# Designing a minibinder for a phage gp6-like head-tail connector protein

The target is a phage gp6-like head-tail connector protein from Erysipelotrichales.

Target sequence: MDNMAKLTILKNNLQMLNNTNDEYLDSLLEQAESLMKREGIQNDETMDYHMAQIDYAAFLFRKRANLEAPFPDHLRWELNNLLFSQKAR

Starting binder sequence: MSEKERKRMEYIKRNVKLMAEVLKKNDSEENREMIKEFLRKYLPDKKEREEVKKSLSEEDRKLFEEILKEVD

This is the structural model for those sequences.
Amino acid sequence: MDNMAKLTILKNNLQMLNNTNDEYLDSLLEQAESLMKREGIQNDETMDYHMAQIDYAAFLFRKRANLEAPFPDHLRWELNNLLFSQKAR
Amino acid sequence: MSEKERKRMEYIKRNVKLMAEVLKKNDSEENREMIKEFLRKYLPDKKEREEVKKSLSEEDRKLFEEILKEVD
């Protein structure tokens, strides 16, 4: 999945109708990849990886608006599935 | 059960099946500790553990039960 497709899905997730935050959202996608790498999750170019990256970036966006935002359970389990699937290879 | 809870249980079942695969293919002290930490933190409830066991093959269930002994 290319970066434009990731950005499009991320904007839809956040219900954004314009391009005002595009550069910032791109930076959140990069941060999400870096944070996932720190957890041991490699970018294997699978759809599951890219969807987790997008969901992580969406969380990072929402967290800046609400510092009390908890890490979503479904995102934690999505990341755990990726990690263990990669380690089982 | 709500749709949210059903999806959560599906993710948990997939995760535990993958943990069993890790133990079969790449069993290390690091991987065992990682698996145990996740089970302690994210699957502490005995009722949910029993539900997960029912979804597993006999082989995977034995591995899951073995690692759970090390969690408790």

All structures and binding outcomes here are computed, and it would take experiments to confirm them.

## R8E

The substitution R8E, in the binder's first helix, is predicted to weaken binding. The arginine only grazes target W77, and with glutamate the binder cannot be placed reliably on the target. So faint a contact does not explain the loss, and the starting design remains the parent sequence.

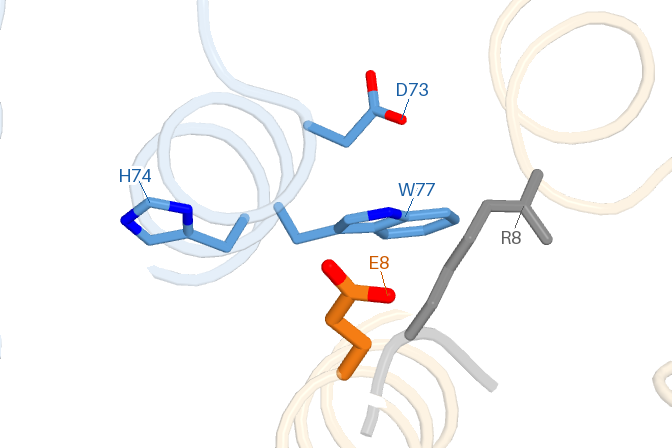
R8E near target D73, H74 and W77, with the old side chain in gray, the new one in orange and target residues in blue. Each close-up shows one of several predicted models, with close polar atoms joined by dashes; the discussion ignores those that don't recur across predictions.

## V22I

Further along the first helix, V22I is expected to reduce affinity. Valine nestles against target F84, K87 and A88. Isoleucine adds just one carbon, yet the modelled complex becomes uncertain, which may mean that the local fit is sensitive to shape.

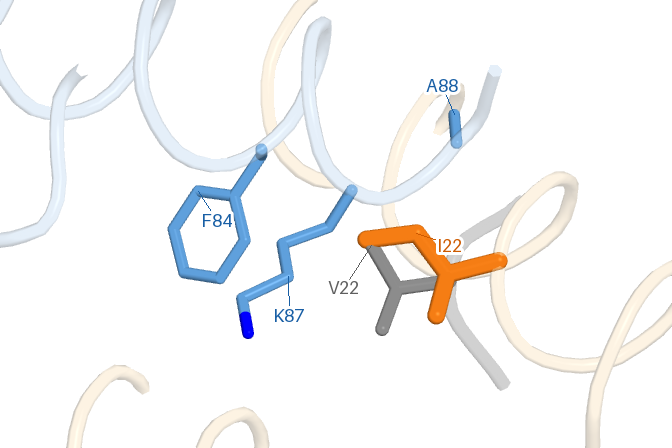
V22I beside target F84, K87 and A88.

## V22L

The V22L design is also predicted to bind worse. Leucine is as large as isoleucine but branches further from the backbone, and it too yields no dependable arrangement against target F84, K87 and A88. The parent sequence keeps valine.

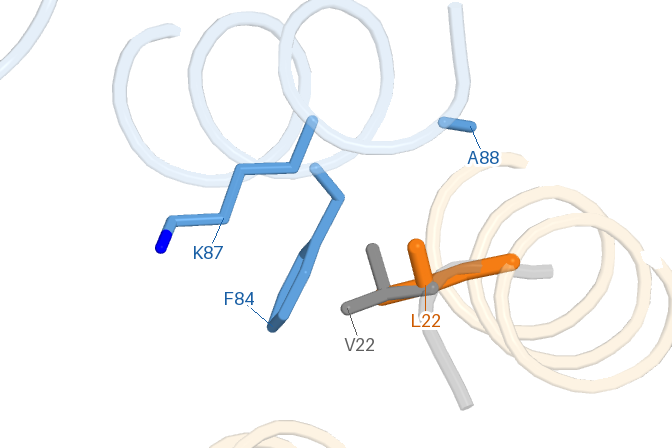
V22L beside target F84, K87 and A88.

## L18Y

L18Y, in the first helix, is predicted to be neutral. Leucine touches target N81, F84 and S85. Tyrosine keeps F84 and S85, while binder N15 settles against target N81 and binder Y11 reaches target E78. These changes may offset one another, and the substitution is not carried forward.

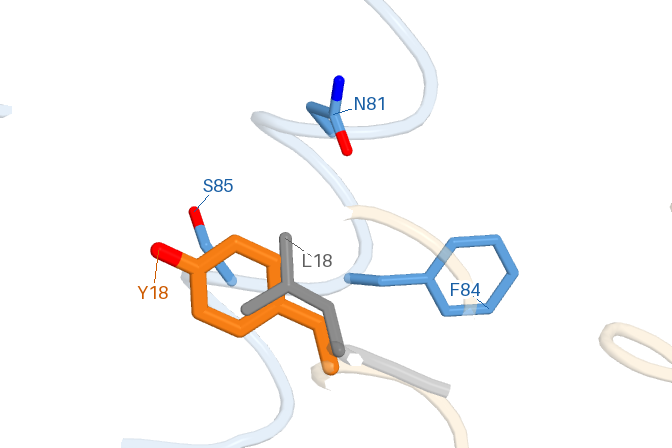
L18Y with target N81, F84 and S85.

## F38Y

In the binder's second helix, F38Y is predicted to be damaging. Phenylalanine lies against target N80 and F84, whereas the tyrosine design has no trustworthy placement. Burying a hydroxyl group without a hydrogen-bond partner is costly, which is one possible reason.

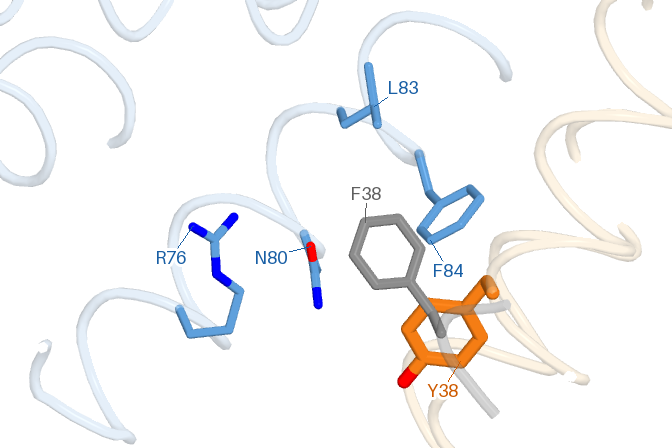
F38Y among target R76, N80, L83 and F84.

## M19A

Predicted binding is weaker with M19A. This first-helix methionine contacts target F84, and trimming it to a methyl group leaves the binding geometry unresolved. In this parent sequence, the longer side chain may help hold the ring in place.

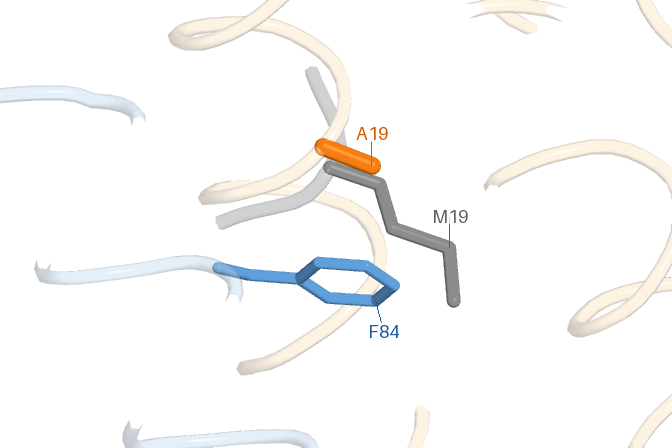
M19A next to target F84.

## N15I and M19L

Together, N15I and M19L are expected to reduce affinity. Binder N15 touches target W77 and F84 and has a backbone hydrogen bond with N81, while binder M19 also meets F84. The new design gives no reliable contacts to compare, and the effect cannot be assigned to either substitution alone.

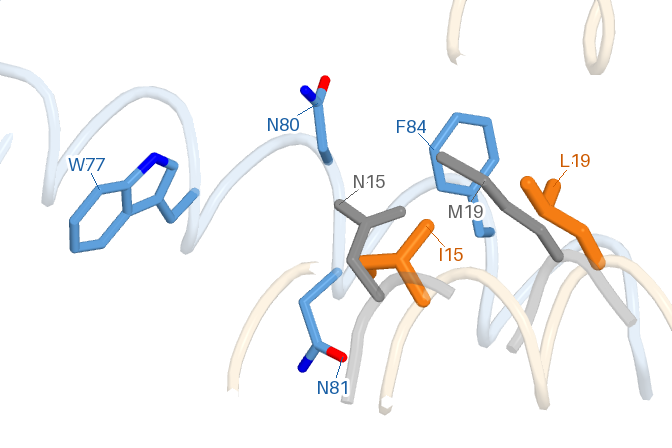
N15I and M19L with target W77, N80, N81 and F84.

## Y11W

Y11W, in the first helix, is predicted to be deleterious. Tyrosine rests against target W77, but with tryptophan it is unclear how the binder sits. The larger, rigid ring system may be hard to accommodate beside the target's own tryptophan.

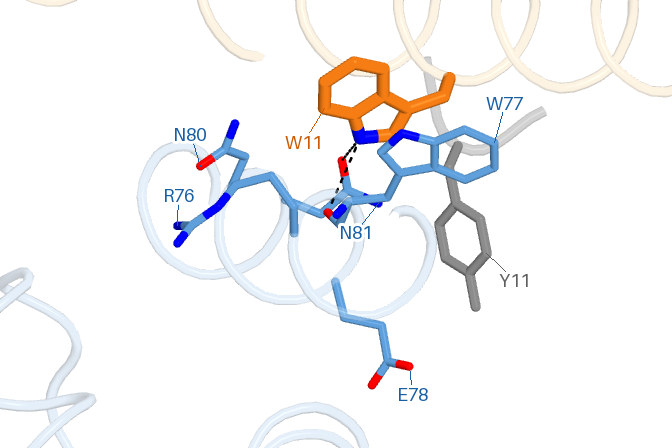
Y11W near target R76, W77, E78, N80 and N81.

## N15R

The N15R design is predicted to bind worse. The compact asparagine sits among target W77, N81 and F84, and arginine leaves the complex poorly defined. A long, charged side chain plausibly fits badly in this spot between aromatic residues.

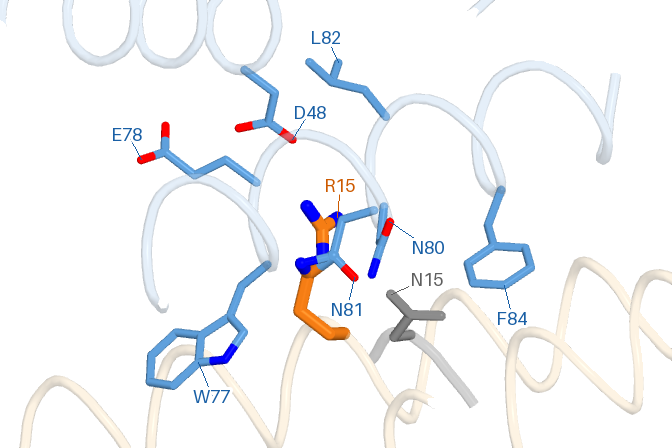
N15R with target residues including W77, N80, N81 and F84.

## K25I

K25I, at the end of the first helix, weakens predicted binding. Lysine makes only glancing contact with target A88, and the isoleucine design cannot be positioned with confidence. The contacts offer no clear explanation.

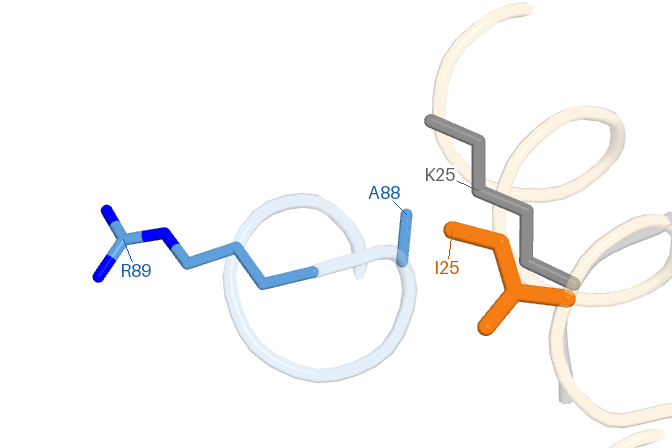
K25I, with the variant overlaid on the parent's pose, near target A88 and R89.

## M19I and F38Y

Combining M19I with F38Y is predicted to be damaging. Both original residues contact target F84, one from each helix, and no dependable complex emerges after the change. F38Y was already unfavorable alone, so this says little about M19I. The parent sequence is still the starting design.

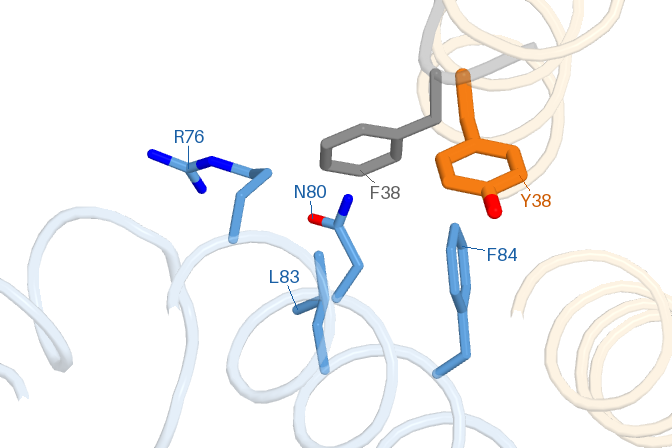
F38Y from the paired design, with target R76, N80, L83 and F84.

## Y11M

Y11M is expected to enhance affinity greatly, and this design becomes the parent sequence. Methionine preserves the contact with target W77, and on the second helix binder Y42 gains a hydrogen bond to target R76.

Position 11 now offers a useful comparison: the predictions put methionine above tyrosine, and tyrosine above tryptophan. A slim, flexible nonpolar chain may mold itself to W77 more easily than a rigid ring, letting the rest of the binder settle.

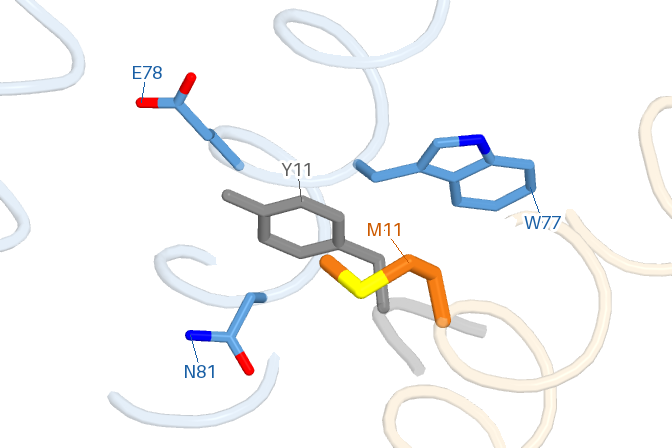
Y11M with target W77, E78 and N81.

## V22I with M11 in place

On the new parent sequence, V22I is predicted to bind far worse. Isoleucine reaches the same target residues as valine, F84, K87 and A88, but contacts shift around it. Binder N26 loses its hydrogen bond to the backbone of target K87, and binder N15 and L18 part from target N80 and N81, respectively.

New hydrogen bonds, from binder R14 to target N81 and from binder K25 to the backbone of target A88, apparently do not compensate. With these neighbors, the extra bulk may nudge the helix out of position, and valine stays.

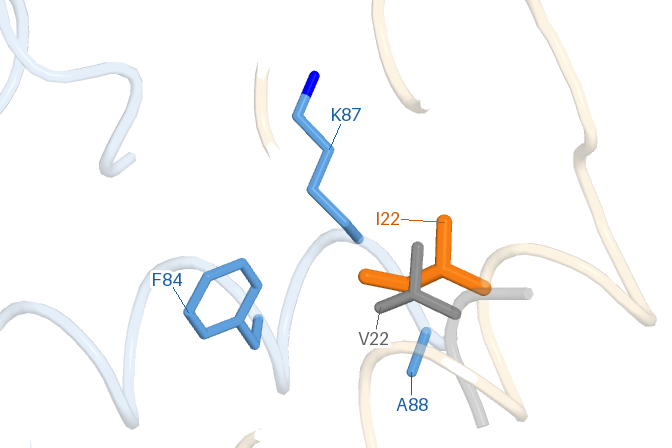
V22I in the M11 background, beside target F84, K87 and A88.

## M19A with M11 in place

This time M19A is predicted to be beneficial, and it joins the parent sequence. Alanine still reaches target F84, and binder K25 comes to rest against target A88. Binder N15 loses its contact with target N80, and binder Y42 its hydrogen bond to target R76.

The same substitution was unfavorable before Y11M, so its effect depends on the background. Perhaps once M11 secures the binder at target W77, a small residue at position 19 is enough and leaves F84 more room.

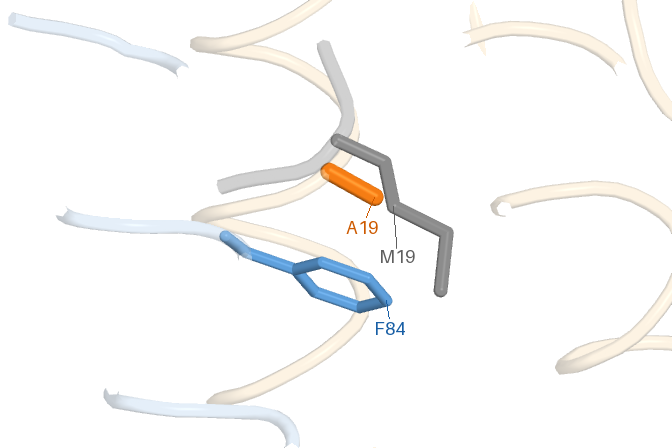
M19A in the M11 background, next to target F84.

## R8E with M11 and A19 in place

Predicted binding is now stronger with R8E, which is carried forward. Arginine leans on target W77 in this parent, while glutamate hardly reaches it. Meanwhile, binder N15 gains contacts with target W77 and N80, and binder I35 with target F84.

Removing the long arginine may let the center of this interface close more snugly. The opposite result in the starting design suggests that any such benefit relies on the intervening substitutions.

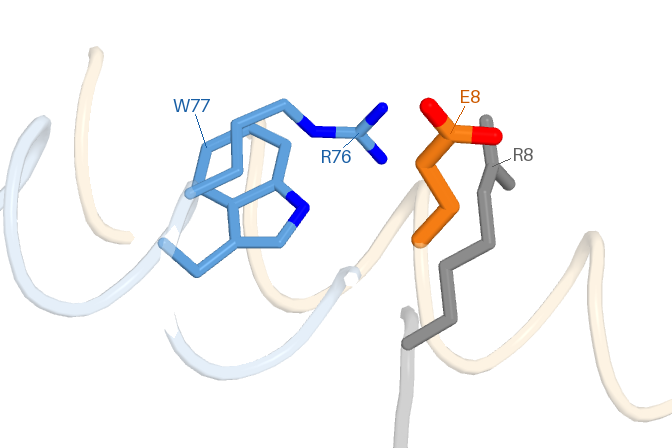
R8E near target R76 and W77.

## L18R

L18R is expected to reduce affinity, so leucine stays. Leucine contacts target N81 and F84, whereas arginine hydrogen-bonds to N81 and lies along F84 and S85. Binder N15 adds a hydrogen bond to the backbone of target W77, and binder Y42 trades its hydrogen bond with target N80 for one with D73.

However, binder I35 loses target F84, and binder F38 loses target W77. Nonpolar contact with these rings may be worth more than the added hydrogen bonds, which must compete with water.

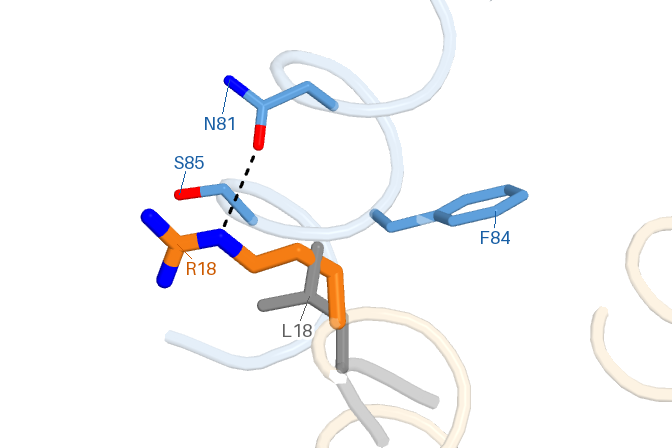
L18R with target N81, F84 and S85.

## V22I and M34I

The design pairing V22I with M34I, in the second helix, is predicted to bind better and becomes the parent sequence. Binder I22 retains valine's contacts with target F84, K87 and A88. At position 34, methionine spans target L83, F84 and K87, while isoleucine meets only F84.

Binder N15 and N26 gain hydrogen bonds to the target backbone at N80 and R89, respectively. N15 also gives up target W77, and binder L18 shifts from target N81 to S85.

The shorter residue at 34 may make room for the larger one at 22. That remains a guess, because neither substitution is tested alone on this parent.

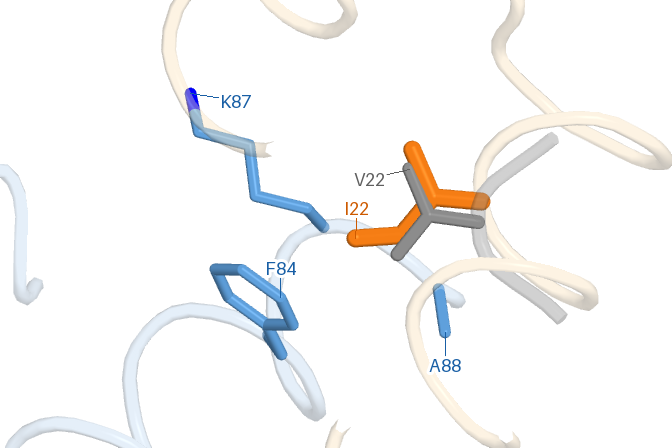
V22I from the paired design, beside target F84, K87 and A88.

## K25M

K25M is predicted to be deleterious and is not kept. Both lysine and methionine merely brush target A88, but neighboring binder N26 loses its hydrogen bond to the backbone of target R89. Taken with K25I, this suggests that a nonpolar side chain gains little at this edge and may disturb the adjoining loop.

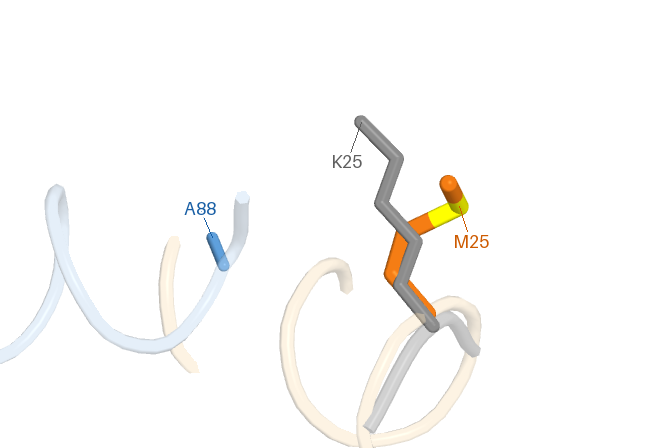
K25M next to target A88.

## The final design

The best design overall carries R8E, Y11M, M19A, V22I and M34I. It is predicted to bind far better than the starting design, and its interface is modelled with confidence.

Final sequence: MSEKERKEMEMIKRNVKLAAEILKKNDSEENREIIKEFLRKYLPDKKEREEVKKSLSEEDRKLFEEILKEVD

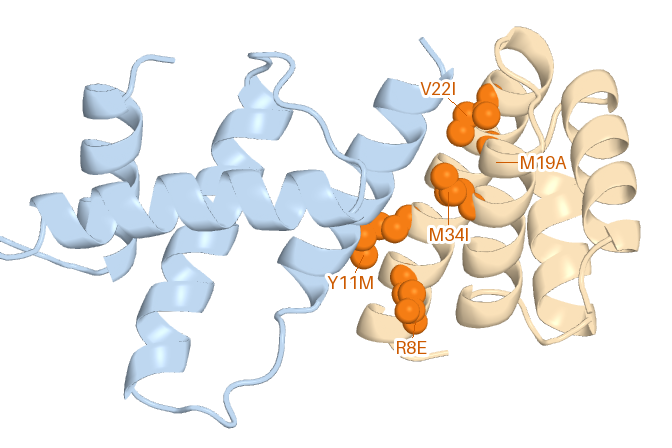
The whole final complex, with the target in pale blue, the binder in pale orange and the side chains that differ from the start as orange spheres.

## What this target wants from a binder

The predictions favor a closely fitted, mostly nonpolar surface around target W77 and F84. Binder N15, L18, A19, I22, I34, I35 and F38 surround F84, while binder E8, M11, I12, F38 and Y42 meet W77. The clearest preference is for flexible methionine over an aromatic ring at position 11. Phenylalanine is favored over tyrosine at 38, where it bridges both target rings in the final design.

Polar residues complete the modelled interface. Binder N15 and Y42 hydrogen-bond with target N80, binder N26 holds the target backbone at K87 and R89, and binder K4 forms a salt bridge with target D73. Of these, only position 15 is varied, and the compact asparagine comes out ahead.

The predictions argue against tryptophan at binder position 11, arginine at 15 or 18, and nonpolar replacements for K25. Other preferences depend on context: alanine at 19 and glutamate at 8 are favored only in designs that already carry M11, and isoleucine at 22 only in the design that also introduces I34. A substitution that is unfavorable in one parent sequence can therefore be worth revisiting once the fit around W77 and F84 has changed.